# Shaping a nanobody against a Rhodobacterales carrier domain

The target, a carrier domain-containing protein from Rhodobacterales (possibly one domain of it): MPENTVSDQAMRAFLRSSVARIAKRPVEEIDDETPIQDYGLTSLEVVILSGSLEDEFGLEIDPALVFEFRTIDLVCERLAGDRG

The starting nanobody: QVQLVETGGGLVQAGGSLRLSCAASGRTSSIYMMAWFRQAPGTEREFVALISRTGFRLYADSVKGRFVISRDNDKNMAYLQMNSLKSEDTAIYYCGAVLKPRSYPTTIEEVLDYWGQGTQVTVSS

Structure prediction before any mutation:
């Protein structure tokens, strides 16, 4: 349980920093409950983000998942269930 | 080493169709993603379409509904069916491949490991 919590926090931090990097925003402006594309990411950039997440955490991630769940919070909750 | 070879380019009348093929050869045990880009004279190379290992597809707005990307994982082939062609589709079309995703890129160009030499598509009015 603690290991899953730490892994979840790491995944959230990675996604915040990745969204910030791609959107060219300070990481402090990235909120876990705001839709990722509201920061100005194009659909192609969302596919890139999905690949980054897959590589960083050794997961198999369908890019459609990020489009479906839309926010860092929901993406991480969905992936926490998959890591399970 | 992966080599990418595009075929199927040529001259076509507006409203016509072409099918581009991209063959990947060499060390190609699993290609994460294949993509098509294009570049017209005096412009930057632009994204056209991609297809992931799992069959997820994405298209540029300018080609959506007219172009269809597909792939054959067993043959390491990608295809671009180009329908209802317009003069503005005239460009050199490049195939690209990603063997493995990267953690920190900002653009698709940063993740592409291999590019083909391109094939010319010319749409006359």
């Amino acid at each position: 349980m603690p290991e899953n919590t730490v892994s979840d926090q790491a995944m959230r931090a990675f996604l915040r920093s990745s969204v910030a990097r791609i959107a060219k925003r300070p990481v402090e402006e990235i909120d876990d409950e705001t839709p990722i594309q509201d920061y100005g990411l194009t659909s192609l950039e969302v596919v890139i983000l999905s690949g980054s997440l897959e590589d960083e955490f050794g997961l198999e991630i369908d890019p459609a998942l990020v489009f479906e769940f839309r926010t860092i919070d929901l993406v991480c909750e969905r992936l926490a269930g998959d890591r399970g | 080493q992966v080599q990418l070879v595009e075929t199927g380019g040529g001259l076509v009348q507006a409203g016509g169709s072409l099918r581009l093929s991209c063959a990947a050869s060499g060390r190609t045990s699993s290609i994460y993603m294949m993509a098509w880009f294009r570049q017209a004279p005096g412009t930057e190379r632009e994204f056209v379409a991609l297809i992931s290992r799992t069959g997820f597809r994405l298209y540029a707005d300018s080609v959506k509904g007219r172009f269809v990307i597909s792939r054959d994982n067993d043959k390491n082939m990608a295809y671009l069916q180009m329908n209802s062609l317009k003069s503005e589709d005239t460009a050199i079309y490049y195939c690209g491949a990603v063997l493995k995703p990267r953690s920190y890129p900002t653009t698709i160009e940063e993740v592409l490991d291999y590019w083909g030499q391109g094939t010319q598509v010319t749409v006359s009015s």

The site was mostly helical. The target's Leu44, Val47, Ile48, Pro63 and Phe67 formed a hydrophobic stretch, met largely by the nanobody's framework and its second binding loop, CDR2. The third loop, CDR3, reached a more polar patch, where the target's Phe14 lay among Arg21, Ser52, Asp55 and Glu56. Residues are numbered sequentially along each chain, not by an antibody scheme.

All structures and binding effects here were predicted by a model, and experiments might show otherwise. Each round made its swaps on the baseline, the best design up to that point.

## CDR3 and the polar patch

Round 1 changed tyrosine 104 to lysine in CDR3, and predicted affinity decreased. Tyrosine had rested against the target's Phe14 and Arg21, with a backbone hydrogen bond to the latter. Lysine kept only the Arg21 packing, and the binder's Ser103 lost hydrogen bonds too. An amine may have been a poor substitute for a ring beside a positive arginine.

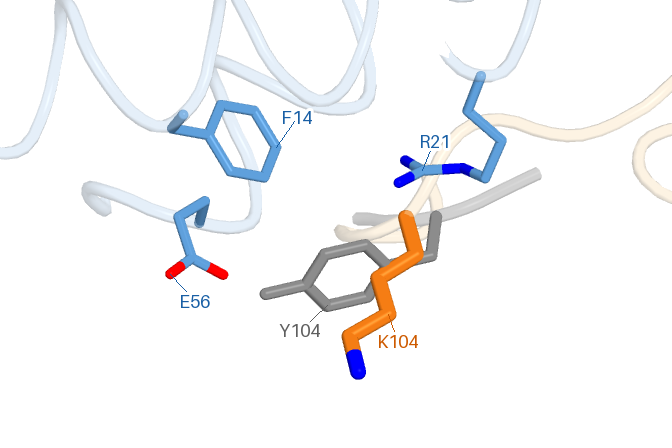
Tyrosine 104 (gray) to lysine (orange), with the target's Phe14, Arg21 and Glu56 in blue. These views use one predicted model apiece and draw its polar contacts as dashes; some don't hold up in repeat predictions, and the text doesn't count them.

Swapping threonine 106 to phenylalanine in round 2 decreased predicted affinity. Threonine had touched the target's Arg21 and Ile22, whereas the ring lay against Ile48. Despite new contacts elsewhere, the binder's Tyr104 and Pro105 lost their backbone bonds to the target's Arg21, suggesting that the bulk displaced the loop.

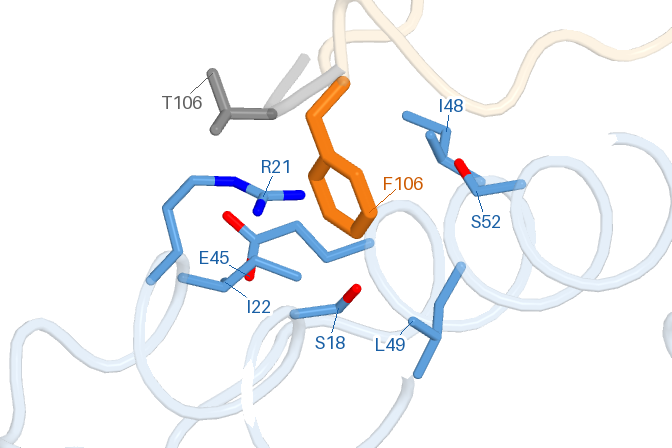
Threonine 106 to phenylalanine, near the target's Arg21, Ile22 and Ile48.

Round 3 took serine 103 to phenylalanine, with a decrease in predicted affinity. Serine had sat against the target's Phe14 and hydrogen-bonded to Ser52, Asp55 and Glu56. The large ring, lacking a hydroxyl, merely grazed Ser52.

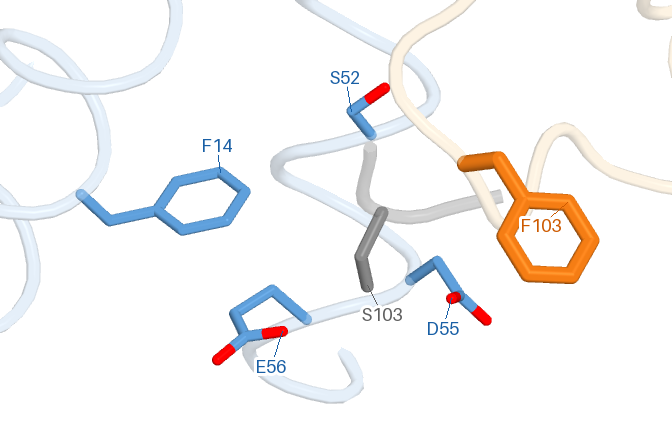
Serine 103 to phenylalanine, among the target's Phe14, Ser52, Asp55 and Glu56.

In round 4, serine 103 to asparagine also decreased predicted affinity. Asparagine still bonded to the target's Asp55 and Glu56, but neither it nor the binder's Tyr104 retained packing with the target's Phe14. Small size apparently mattered here alongside polarity.

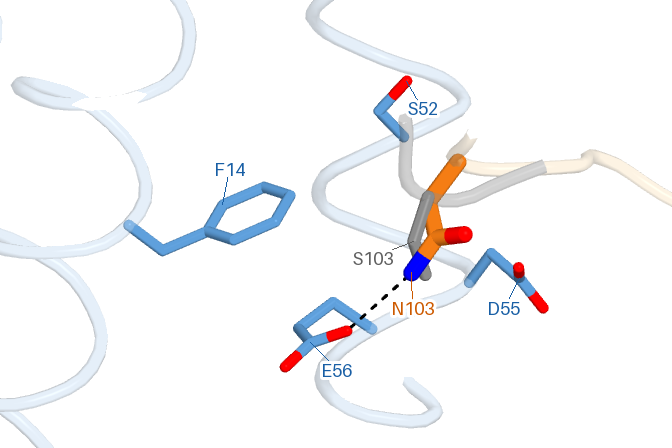
Serine 103 to asparagine, with the target's Phe14, Ser52, Asp55 and Glu56.

## CDR2 and the hydrophobic stretch

Round 5 changed threonine 54 to asparagine in CDR2, and predicted affinity increased. Where threonine had only brushed the target's Asp62, asparagine packed against it, perhaps thanks to its longer polar side chain. The binder's Ser52 gained a hydrogen bond to that aspartate, and its Tyr32 met the target's Glu54. This became the baseline.

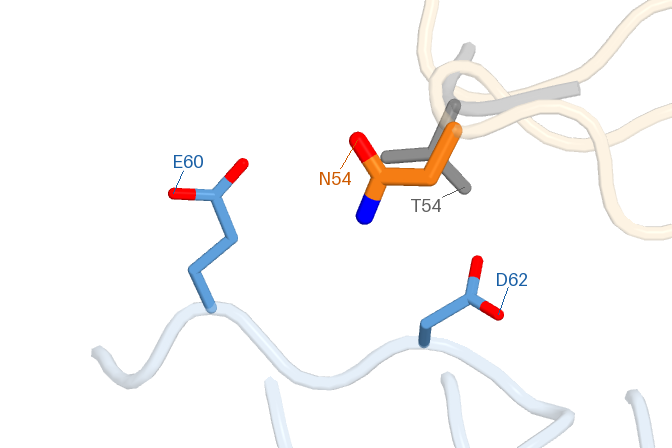
Threonine 54 to asparagine, beside the target's Glu60 and Asp62.

With isoleucine 108 to alanine in CDR3, round 6 brought a large decrease in predicted affinity. Both residues touched the target's Leu44, but the binder's Pro101 and Ser103 lost packing at the polar patch. In this baseline, the larger side chain may have braced the loop.

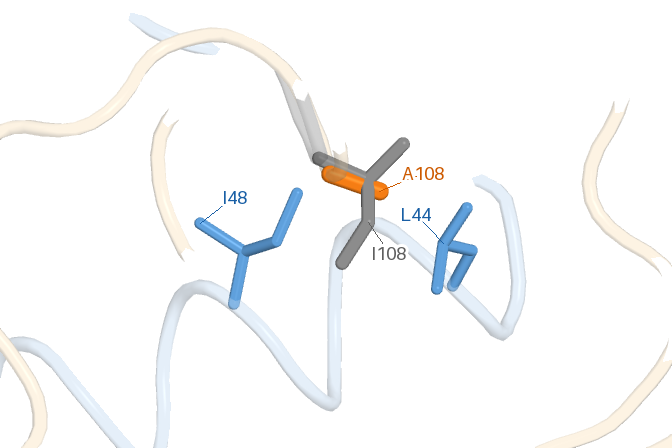
Isoleucine 108 to alanine, by the target's Leu44 and Ile48.

Round 7 combined isoleucine 31 to phenylalanine in CDR1, arginine 53 to glutamate in CDR2 and tyrosine 104 to arginine in CDR3. Predicted affinity decreased. Position 31 had no lasting contact either way, while Arg104 formed a salt bridge with the target's Glu56 but sat near its positive Arg21. Reversing the charge at 53 removed salt bridges to the target's Glu54 and Glu60, a plausible cost that was not isolated.

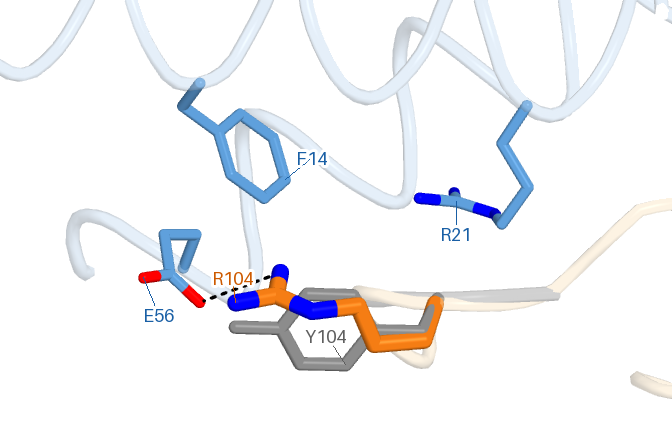
Tyrosine 104 to arginine, with the target's Phe14, Arg21 and Glu56.

When round 8 swapped leucine 58 to tyrosine in CDR2, predicted affinity decreased sharply. Leucine had nestled against the target's Ser43 and Leu44. The variant could not be placed reliably on the target, so crowding by the ring was only a guess.

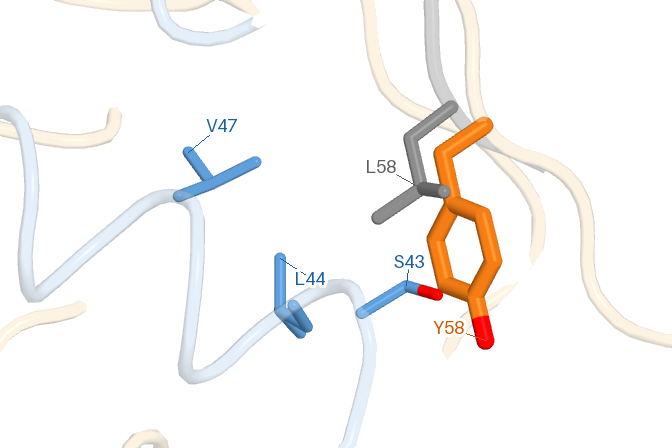
Leucine 58 to tyrosine, near the target's Ser43, Leu44 and Val47.

## Along the helix around the target's Gly51

Round 9 changed proline 101 to alanine in CDR3, and predicted affinity decreased greatly. Proline had covered the target's Gly51, Glu54 and Asp55; alanine offered just a backbone bond to Asp55. The binder's Ser103 also lost backbone bonds, so the rigid ring probably helped shape the loop.

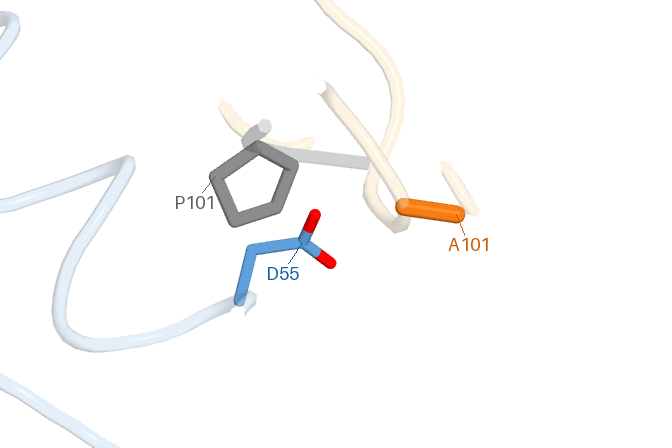
Proline 101 to alanine at the target's Asp55, with the old binder overlaid on the new pose.

Round 10 paired proline 105 to isoleucine with threonine 107 to histidine, for a steep decrease in predicted affinity. Position 105 kept its contact with the target's Ile48 but lost its backbone bond to Arg21, while 107 stayed marginal. Either swap could have distorted CDR3.

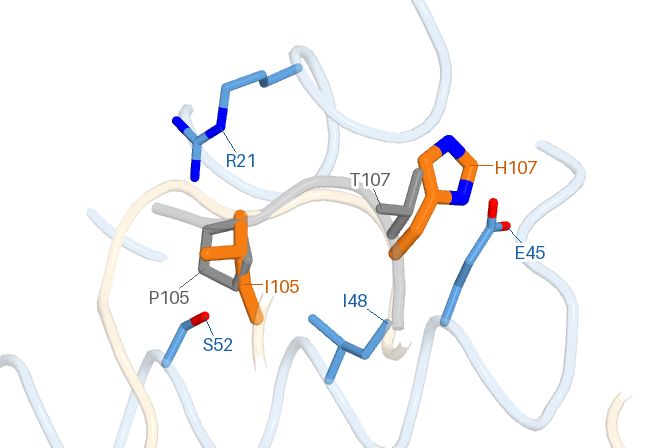
Proline 105 to isoleucine and threonine 107 to histidine, near the target's Arg21 and Ile48.

In round 11, tyrosine 32 to aspartate in CDR1 strongly decreased predicted affinity. Tyrosine had lain over the target's Gly51 and Glu54. Aspartate found no stable partner, and the binder's Arg53 lost its bridge to that glutamate. A short acid likely suited this acidic edge poorly.

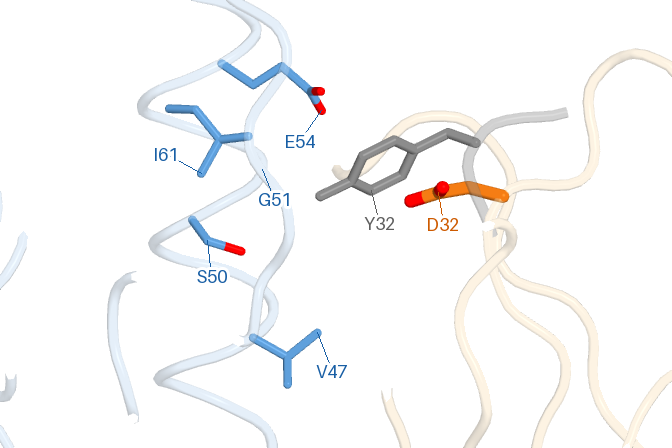
Tyrosine 32 to aspartate, facing the target's Gly51 and Glu54.

Round 12 changed tyrosine 32 to arginine, leucine 50 to proline in CDR2 and threonine 106 to serine. Predicted affinity decreased heavily, and no dependable pose emerged. In the baseline, Tyr32 had covered the target's Gly51 and Leu50 its Val47, while Thr106 made only glancing contacts. Proline may have disrupted the backbone, but the swaps could not be separated.

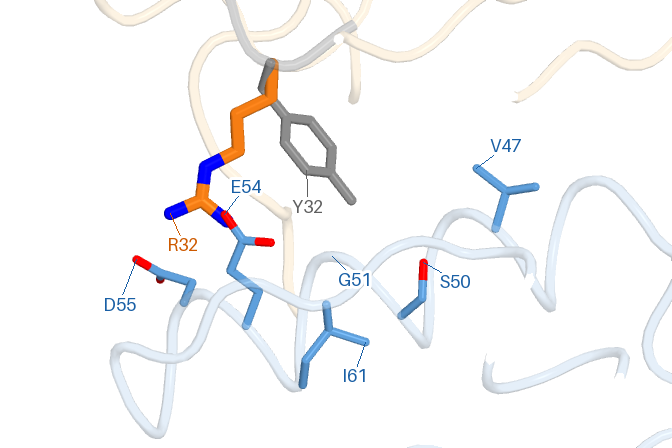
Tyrosine 32 to arginine, overlaid on the earlier pose by the target's Gly51, Glu54 and Asp55.

Tyrosine 32 to methionine, phenylalanine 56 to methionine and arginine 102 to lysine, one swap per loop, made up round 13. The decrease in predicted affinity was large. Phe56 had covered the target's Pro63, Ala64 and Phe67, and Arg102 had made a backbone bond to the target's Ser52. Trading flat rings for flexible chains may have hurt, though the new pose was too uncertain to tell.

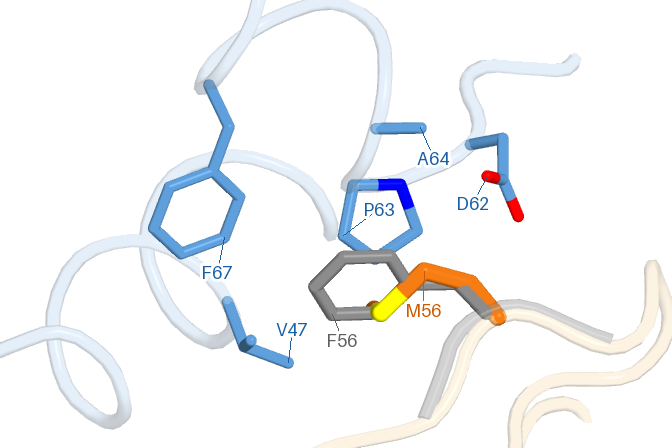
Phenylalanine 56 to methionine, overlaid on the earlier pose by the target's Pro63, Ala64 and Phe67.

## Over the target's Leu44 and Val47

Round 14 swapped isoleucine 108 to proline, and predicted affinity decreased. Contact with the target's Leu44 survived, but the binder's Ser52 and Asn54 let go of the target's Asp62. Proline's constrained backbone may have shifted how the nanobody sat.

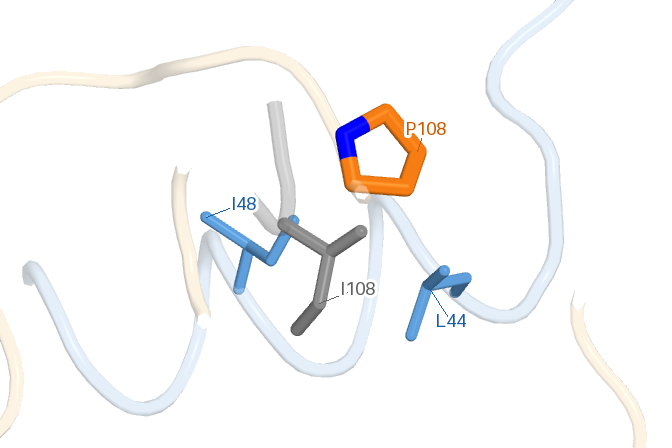
Isoleucine 108 to proline, beside the target's Leu44 and Ile48.

Changing isoleucine 108 to leucine in round 15 left predicted affinity about level. The similarly sized hydrophobe still met the target's Leu44, although the binder's Asn54 slipped off the target's Asp62. The baseline kept isoleucine.

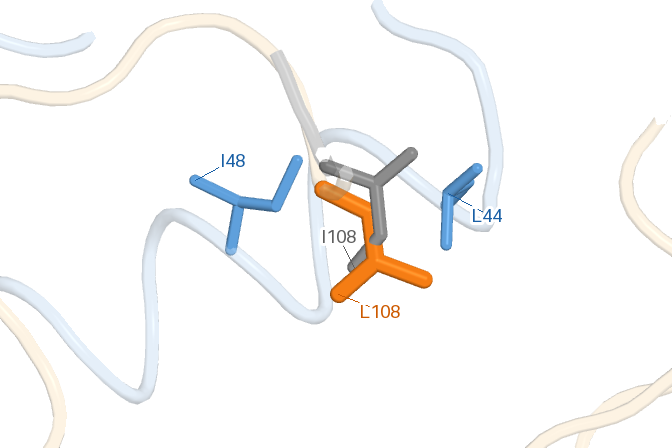
Isoleucine 108 to leucine, with the target's Leu44 and Ile48.

Round 16 combined serine 52 to leucine in CDR2 with isoleucine 108 to alanine and leucine 112 to phenylalanine in CDR3. Predicted affinity increased, and all three entered the baseline. Position 52 gave up its hydrogen bond to the target's Asp62 but now spanned Val47 as well as Pro63. Ala108 still touched the target's Leu44, and 112 had no stable contact before or after.

The binder's Phe56 and Val111 also gained packing on the target's Val47 and Ile48, respectively, while its Tyr32 and Arg53 lost contacts with the target's Glu54. Broader hydrophobic coverage may have outweighed those losses, though no single swap could be credited. Alanine 108, so costly alone, was tolerated in this company.

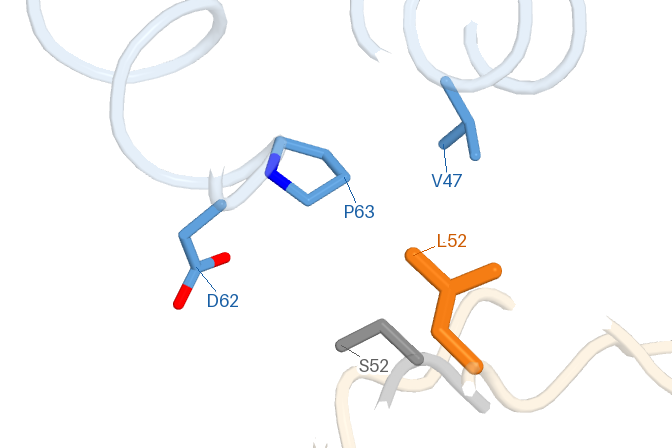
Serine 52 to leucine, among the target's Val47, Asp62 and Pro63.

## CDR3 between the target's Arg21 and Glu56

Round 17 changed tyrosine 104 to aspartate and proline 105 to alanine, and predicted affinity held roughly steady. Aspartate surrendered tyrosine's packing on the target's Phe14 and Arg21. Alanine exchanged contact with the target's Ile48 for a backbone bond to Arg21, possibly compensating. Neither swap was kept.

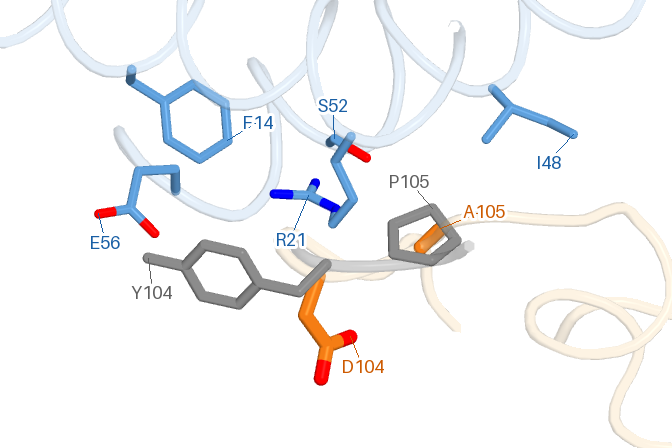
Tyrosine 104 to aspartate and proline 105 to alanine, near the target's Phe14, Arg21 and Ile48.

After phenylalanine 56 to leucine and arginine 102 to phenylalanine in round 18, predicted affinity decreased sharply. Leu56 kept the target's Pro63 but lost Val47, Ala64 and Phe67. Phe102 replaced a backbone bond to the target's Ser52 with one to Asp55 and added packing along that helix, while the binder's Pro101 and Ser103 lost contacts. Thinner coverage at 56, a rearranged CDR3, or both could have been responsible.

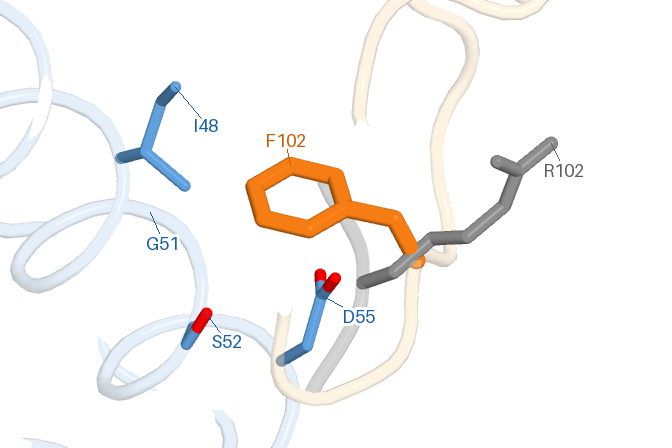
Arginine 102 to phenylalanine, along the target's Ile48, Gly51, Ser52 and Asp55.

Round 19 paired isoleucine 31 to phenylalanine with tyrosine 104 to arginine, and predicted affinity increased, giving a new baseline. Position 31 again had no lasting contact. Arg104 preserved tyrosine's packing on the target's Phe14 and Arg21 and added a salt bridge to Glu56, a plausible but unisolated source of the gain. Round 7 had included both swaps, which cast suspicion on its glutamate 53, although the baseline had also changed since.

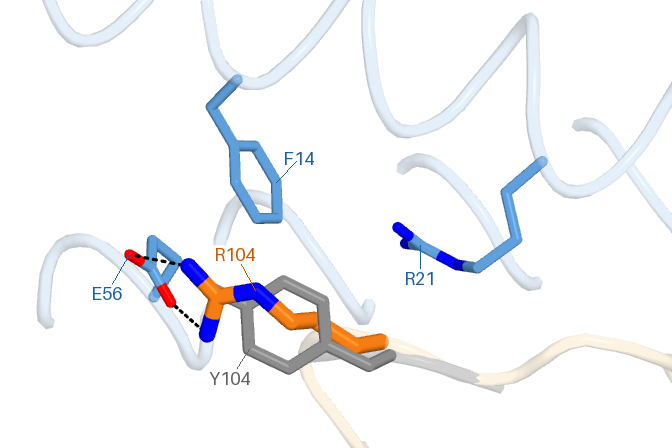
Tyrosine 104 to arginine, among the target's Phe14, Arg21 and Glu56.

## The whole interface

The best design came from round 19: QVQLVETGGGLVQAGGSLRLSCAASGRTSSFYMMAWFRQAPGTEREFVALILRNGFRLYADSVKGRFVISRDNDKNMAYLQMNSLKSEDTAIYYCGAVLKPRSRPTTAEEVFDYWGQGTQVTVSS

It carried Phe31, Leu52, Asn54, Arg104, Ala108 and Phe112, and its predicted affinity had increased greatly over the start.

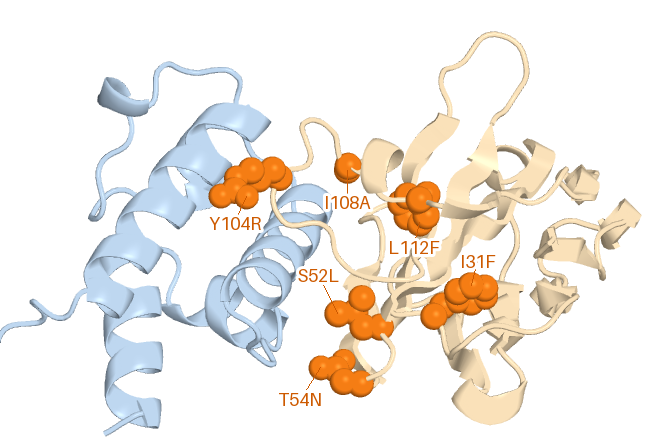
The final complex, with the target pale blue, the binder pale orange and side chains that differ from the start as orange spheres.

The predictions favored broad hydrophobic cover: the binder's Phe37, Phe47 and Ala108 on the target's Leu44, its Leu50, Leu52 and Phe56 across the target's Val47 and Pro63, and its Val111 on the target's Ile48. At the polar patch, they favored a CDR3 with a rigid proline at 101, a small hydrogen-bonding serine at 103 and, alongside Phe31, an arginine at 104 that could both pack and reach the target's Glu56.

They disfavored larger side chains at binder position 103, the aromatic rings tried at 58 and 106, lysine at 104, and designs placing acids at 32 or 53, opposite the target's Glu54. Both designs that gave up Phe56 also fared much worse, though each carried other swaps. Shrinking 108 was favored only in combination, and on its own was a change to avoid.